# Nanobody design against a Thermotogaceae DUF721 domain-containing protein

Target sequence: MKKINEIFDMLSFKDPLFKELKLRSFFQYELSSFLGEALARHCKFLQFKEGVLYLECDDPIWLTEANFMKRKIKDKINELFHQQMVKDIVLRRCKL

Starting nanobody (both chains numbered sequentially): QVKLEESGGGLVQAGGSLRLSCAASGSTFNLLDMGWFRQAPGKEREFVADILLDMGKPYYADSVKGRFTIYRDNYKNTVYLQMNSLKPEDTAVYYCNADLKNEVPDYWGQGTQVTVSS

Here is the predicted structure of the unmutated complex.
């Protein structure tokens, strides 16, 4: 997991387009290490748009577990960025 | 509860086109996505395409990308699957499927047969 200072450096860009690109990169490549090993093996980043983080879970048990944890996950992400970046987390079954 | 009603299957020659539709009714307030799976004889059911209803964002299996288009009705919980350049390997029963947000149970239609002859 990257240090908080490195994540802040990634999101300090003033250009909104750069900020959006850095957030997508974080969700694509870094979020899994932030979720913890077990949850990250079974729930993957799908999409982020307008404050909503979409995740796919490959196992019904892990979808249920992620749903119980989603408020904690949201709060940890928002703490990391010191702002309300994530408004909601929506979970769905992996289809592919 | 959510009820899914499918239509549009049939027999078509290779290279031809069909459009499937699926309408959702009942307790639809929390619908997340609607889409299609298919099952050919002797094979496991496989994902074809779906669409996130809130965003209108479609997702496709690799085997149908560029040939199939999924889209939704702007005013109803109805989705369409436009199937172009059909091949014999597209022959299957096509099932509509829908998920609710953050829930494990999903909903299925009765299936509609698509047969593509050479």
């Amino acid at each position: 997991m990257k240090k908080i200072n490195e994540i802040f450096d990634m999101l300090s860009f003033k250009d909104p387009l750069f900020k959006e690109l850095k957030l997508r990169s974080f969700f694509q490549y870094e979020l899994s290490s932030f979720l913890g090993e077990a949850l990250a093996r079974h729930c993957k980043f799908l999409q982020f748009k307008e404050g909503v983080l979409y995740l796919e879970c490959d196992d019904p048990i892990w979808l249920t577990e992620a749903n119980f944890m989603k408020r904690k996950i949201k709060d940890k992400i928002n703490e990391l960025f010191h702002q309300q970046m994530v408004k909601d987390i929506v979970l769905r079954r992996c289809k592919l | 509860q959510v009820k899914l009603e499918e239509s549009g299957g049939g027999l078509v020659q290779a290279g031809g086109s069909l459009r499937l539709s699926c309408a959702a009714s009942g307790s639809t307030f929390n619908l997340l996505d609607m889409g299609w799976f298919r099952q050919a004889p002797g094979k496991e059911r496989e994902f074809v395409a779906d669409i996130l209803l809130d965003m209108g964002k479609p997702y496709y299996a690799d085997s149908v990308k560029g040939r199939f288009t999924i889209y939704r009705d702007n005013y109803k919980n109805t989705v369409y699957l436009q199937m172009n350049s059909l091949k014999p390997e597209d022959t299957a029963v096509y099932y509509c499927n829908a998920d609710l947000k953050n829930e494990v149970p999903d909903y299925w239609g009765q299936g509609t047969q698509v047969t593509v002859s050479s």

All structures and binding effects described here were computed rather than measured.

## CDR1 and CDR2 against the target's strands

The first step, K57E in CDR2, was predicted to improve binding. The lysine had only grazed target Q47, whereas glutamate hydrogen-bonded to it. Removing a positive charge probably also suited this lysine- and arginine-rich target. The gain came despite lost contacts between target R93 and binder N97, D99 and D106, and E57 was carried forward.

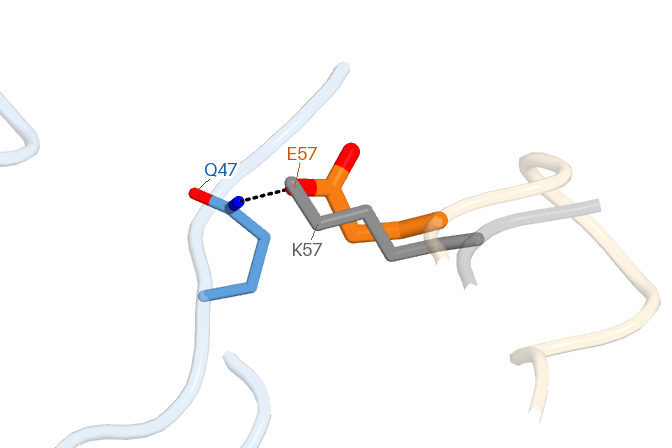
K57E beside target Q47, with the old side chain in gray, the new one in orange and the target in blue. In every panel, a dashed line is a polar contact in that particular model; some don't hold up in repeat predictions, and the text doesn't count them.

L32V, in CDR1, was predicted to stabilize the complex. Leucine had rested against target Y54, V90 and R92. The shorter valine kept the first two, while binder L52 took up the contact with R92, suggesting that a smaller hydrophobic group let its neighbor settle in. V32 joined the parent sequence.

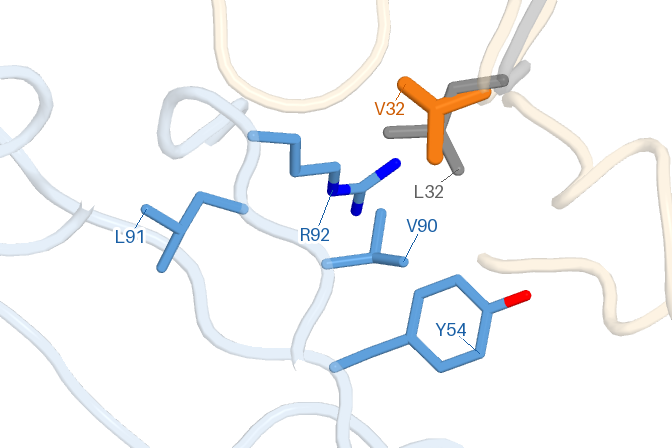
L32V with target Y54, V90, L91 and R92.

Back in CDR2, M55I was expected to help. Methionine had spanned target Q47, K49 and Y54. Isoleucine stayed against K49 and Y54, and binder E57 regained its hydrogen bond to Q47. A compact, less flexible side chain may have fitted the aromatic ring and the lysine's hydrocarbon stem better. This swap was also kept.

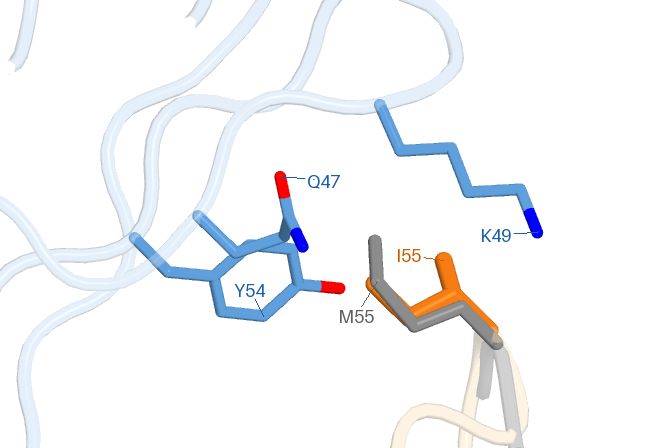
M55I with target Q47, K49 and Y54.

Predicted binding hardly moved with Y59F in CDR2. Both rings lay against target L46, with phenylalanine also reaching R92, and binder E57 packed against Q47. The hydroxyl appeared dispensable, but removing it offered no advantage, so Y59 stayed.

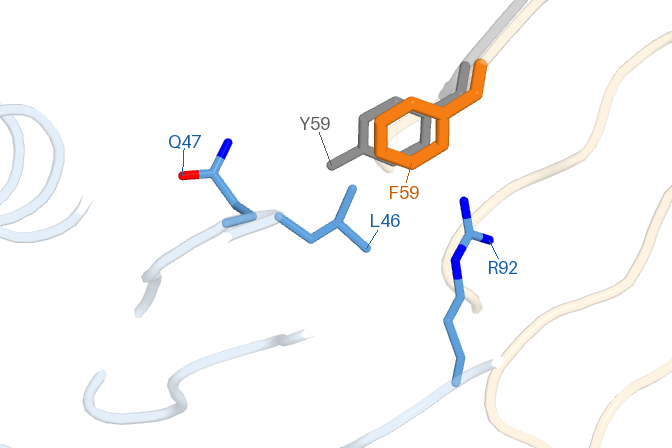
Y59F with target L46, Q47 and R92.

## Aspartates facing target R92, R93 and K95

In CDR3, D106Q was expected neither to help nor to hurt. The aspartate's salt bridge to target R93 gave way to a faint contact, while binder N97 gained a hydrogen bond to target K95. This salt bridge therefore seemed replaceable, though the parent sequence retained D106.

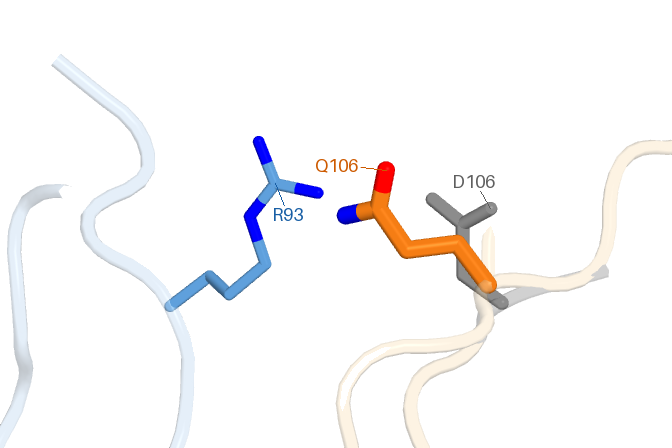
D106Q beside target R93.

The CDR1 swap D33N was predicted to impair binding. Aspartate had formed salt bridges with target R92 and K95, which the similarly sized but neutral asparagine only brushed. Binder D50 also lost its bridge to K95, and D106 its bridge to R93, although N97 gained a hydrogen bond to K95. The charge at position 33 apparently supported a wider network, and the swap was dropped.

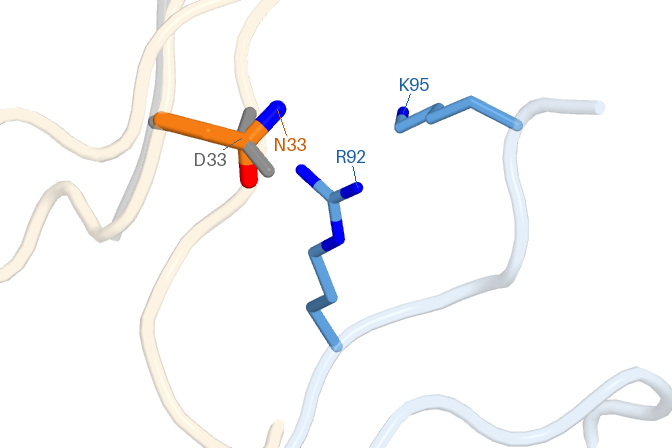
D33N with target R92 and K95.

## CDR2 and CDR3 near target Q47 and residues 91–95

E57Y left the predicted stability of the complex about the same. Tyrosine lay against target Q47 instead of hydrogen-bonding to it, so neither that bond nor a negative charge seemed essential here. E57 remained.

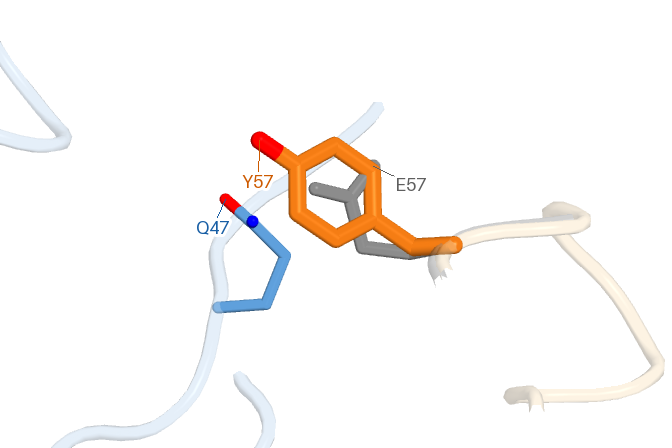
E57Y beside target Q47.

D50E, in CDR2, was predicted to destabilize the complex severely and was discarded. Aspartate had paired with target R92 and K95, but with glutamate no reliable binding arrangement emerged, leaving no new contacts to examine. Since the charge was unchanged, the extra methylene may have been too much for a closely fitted site.

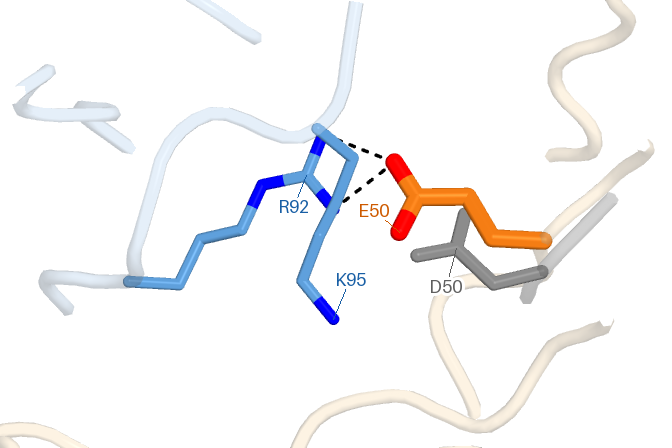
D50E with target R92 and K95.

The same lengthening in CDR3, D99E, had little predicted effect on binding. Aspartate had formed salt bridges with target R93 and K95. Glutamate kept the one to K95, lay along R92 and R93, and hydrogen-bonded to the R93 backbone. These contacts plausibly offset the lost bridge, and D99 was retained.

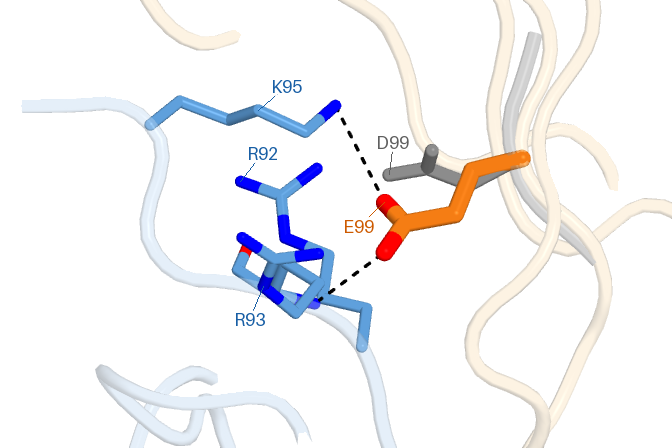
D99E with target R92, R93 and K95.

Next door, L100V was expected to make no real difference. Both side chains made only marginal contact with target L91, so shortening the leucine probably cost little. Binder D106 gained some packing against target R93, but the swap was not adopted.

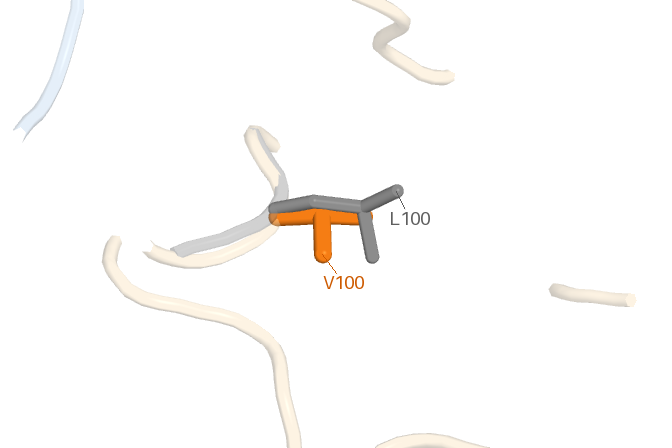
L100V, with no target residue close enough to be drawn.

With E57Q in CDR2, predicted binding again matched the parent sequence, which kept E57. Glutamine preserved the hydrogen bond to target Q47 without a charge. Because glutamate, tyrosine and glutamine performed alike, the benefit of the first step most likely came from removing the lysine.

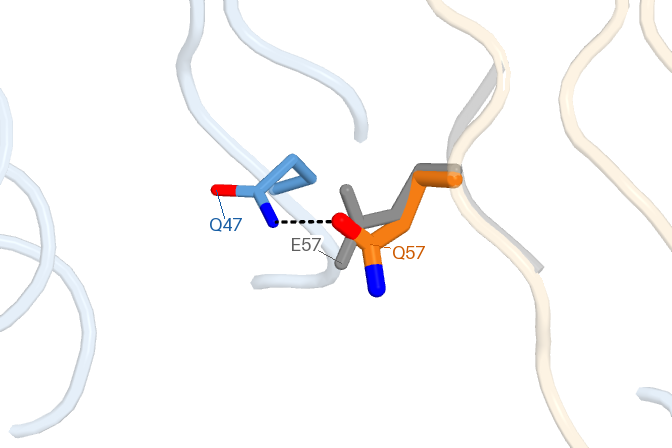
E57Q beside target Q47.

## The end of CDR3 and target R93

D106Y was predicted to leave binding essentially unchanged and was not taken forward. The salt bridge to target R93 was replaced by tyrosine packing against that residue, a common arrangement for an aromatic ring and an arginine.

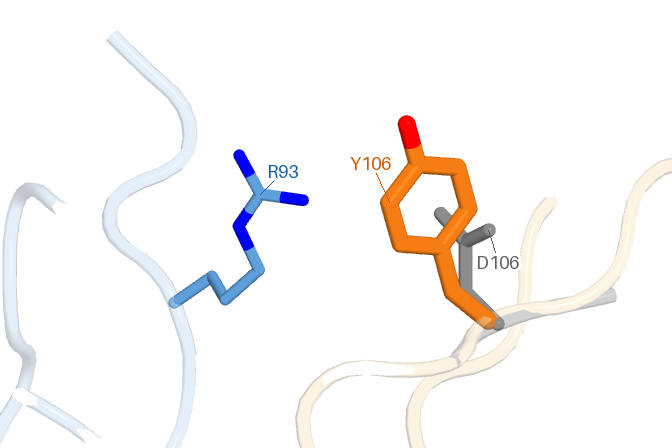
D106Y beside target R93.

D106L was expected to hurt badly, so aspartate stayed. Leucine also traded the salt bridge for packing against target R93. Elsewhere, binder N97 gained a hydrogen bond to target K95, and binder V32 lost contact with target Y54. The missing bridge alone could not explain the result, since glutamine and tyrosine lacked it too. Both of those carry a polar group, however, so a purely hydrophobic side chain may have been a poor partner for the arginine.

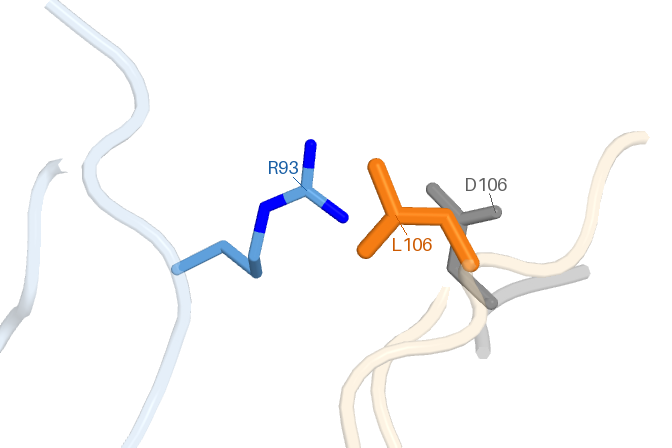
D106L beside target R93.

## CDR2 around target Y54

I55D was predicted to impair binding sharply and was set aside. Isoleucine had covered target K49 and Y54, whereas the aspartate variant could not be placed on the target with confidence. Despite the nearby lysine, this position seemed to need a nonpolar surface, which both methionine and isoleucine had supplied.

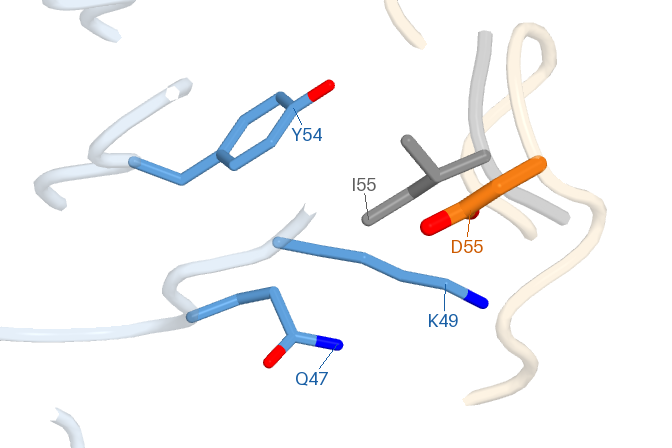
I55D with target Q47, K49 and Y54.

The neighboring binder swap D54E was predicted neither to stabilize nor to destabilize the complex. Either acid scarcely reached target Y54, probably leaving room for the added length. Binder D106 picked up packing against target R93, but the parent sequence was left as it was.

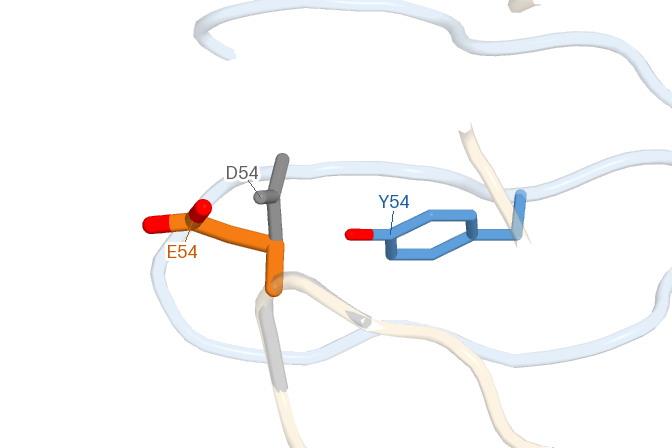
Binder swap D54E beside target Y54.

A large destabilization of the complex was predicted for L52Y, which was not kept. Leucine had nestled among target L46, Y54 and R92, and the tyrosine variant gave no dependable model of the complex. Its bulkier, rigid ring may not have fitted between those residues.

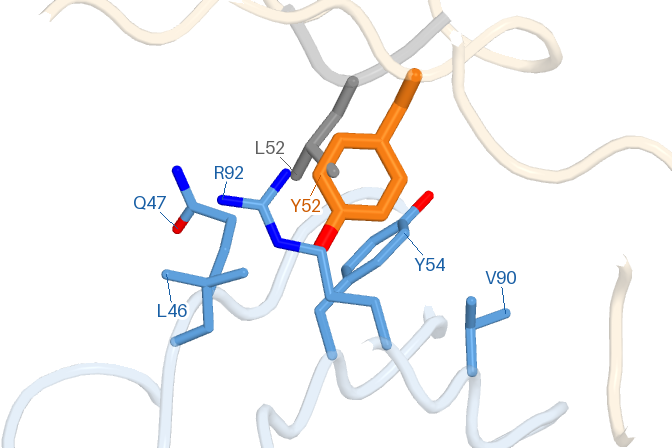
L52Y with target L46, Q47, Y54, V90 and R92.

## The resulting interface

The best design overall carried L32V+M55I+K57E. It was predicted to bind far better than the starting nanobody, and its interface was modelled with confidence.

Final sequence: QVKLEESGGGLVQAGGSLRLSCAASGSTFNLVDMGWFRQAPGKEREFVADILLDIGEPYYADSVKGRFTIYRDNYKNTVYLQMNSLKPEDTAVYYCNADLKNEVPDYWGQGTQVTVSS

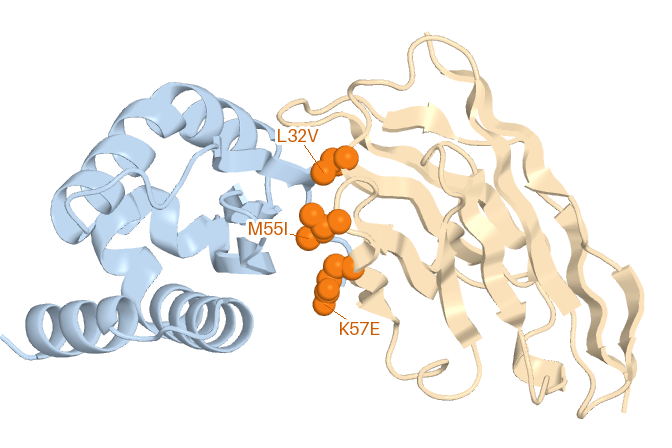
The whole final complex, with the target in pale blue, the binder in pale orange and the side chains that differ from the start as orange spheres.

## What the predictions favored for this target

The predictions favored acidic binder residues facing target R92, R93 and K95. Position 33 needed its charge and position 50 the short reach of aspartate, while position 99 accepted either acid. Position 106 tolerated aspartate, glutamine or tyrosine, all of which have a polar group.

Around target Y54, compact hydrophobic side chains were favored: binder V32 toward target V90, L52 toward L46 and R92, and I55 toward K49. Binder position 59 took either tyrosine or phenylalanine against target L46, and position 57 took glutamate, glutamine or tyrosine beside target Q47. The peripheral binder positions 54 and 100 were indifferent to conservative swaps.

Other contacts in the final model were never varied, so their importance remained untested. These included framework F37 and F47 against target K95, binder N97 against target R93, and binder N102 pairing with the backbone of target L91.

The predictions argued against lysine at binder position 57 and against neutralizing D33. The largest predicted losses came from lengthening D50, enlarging L52 to tyrosine, and placing aspartate at position 55 or leucine at position 106.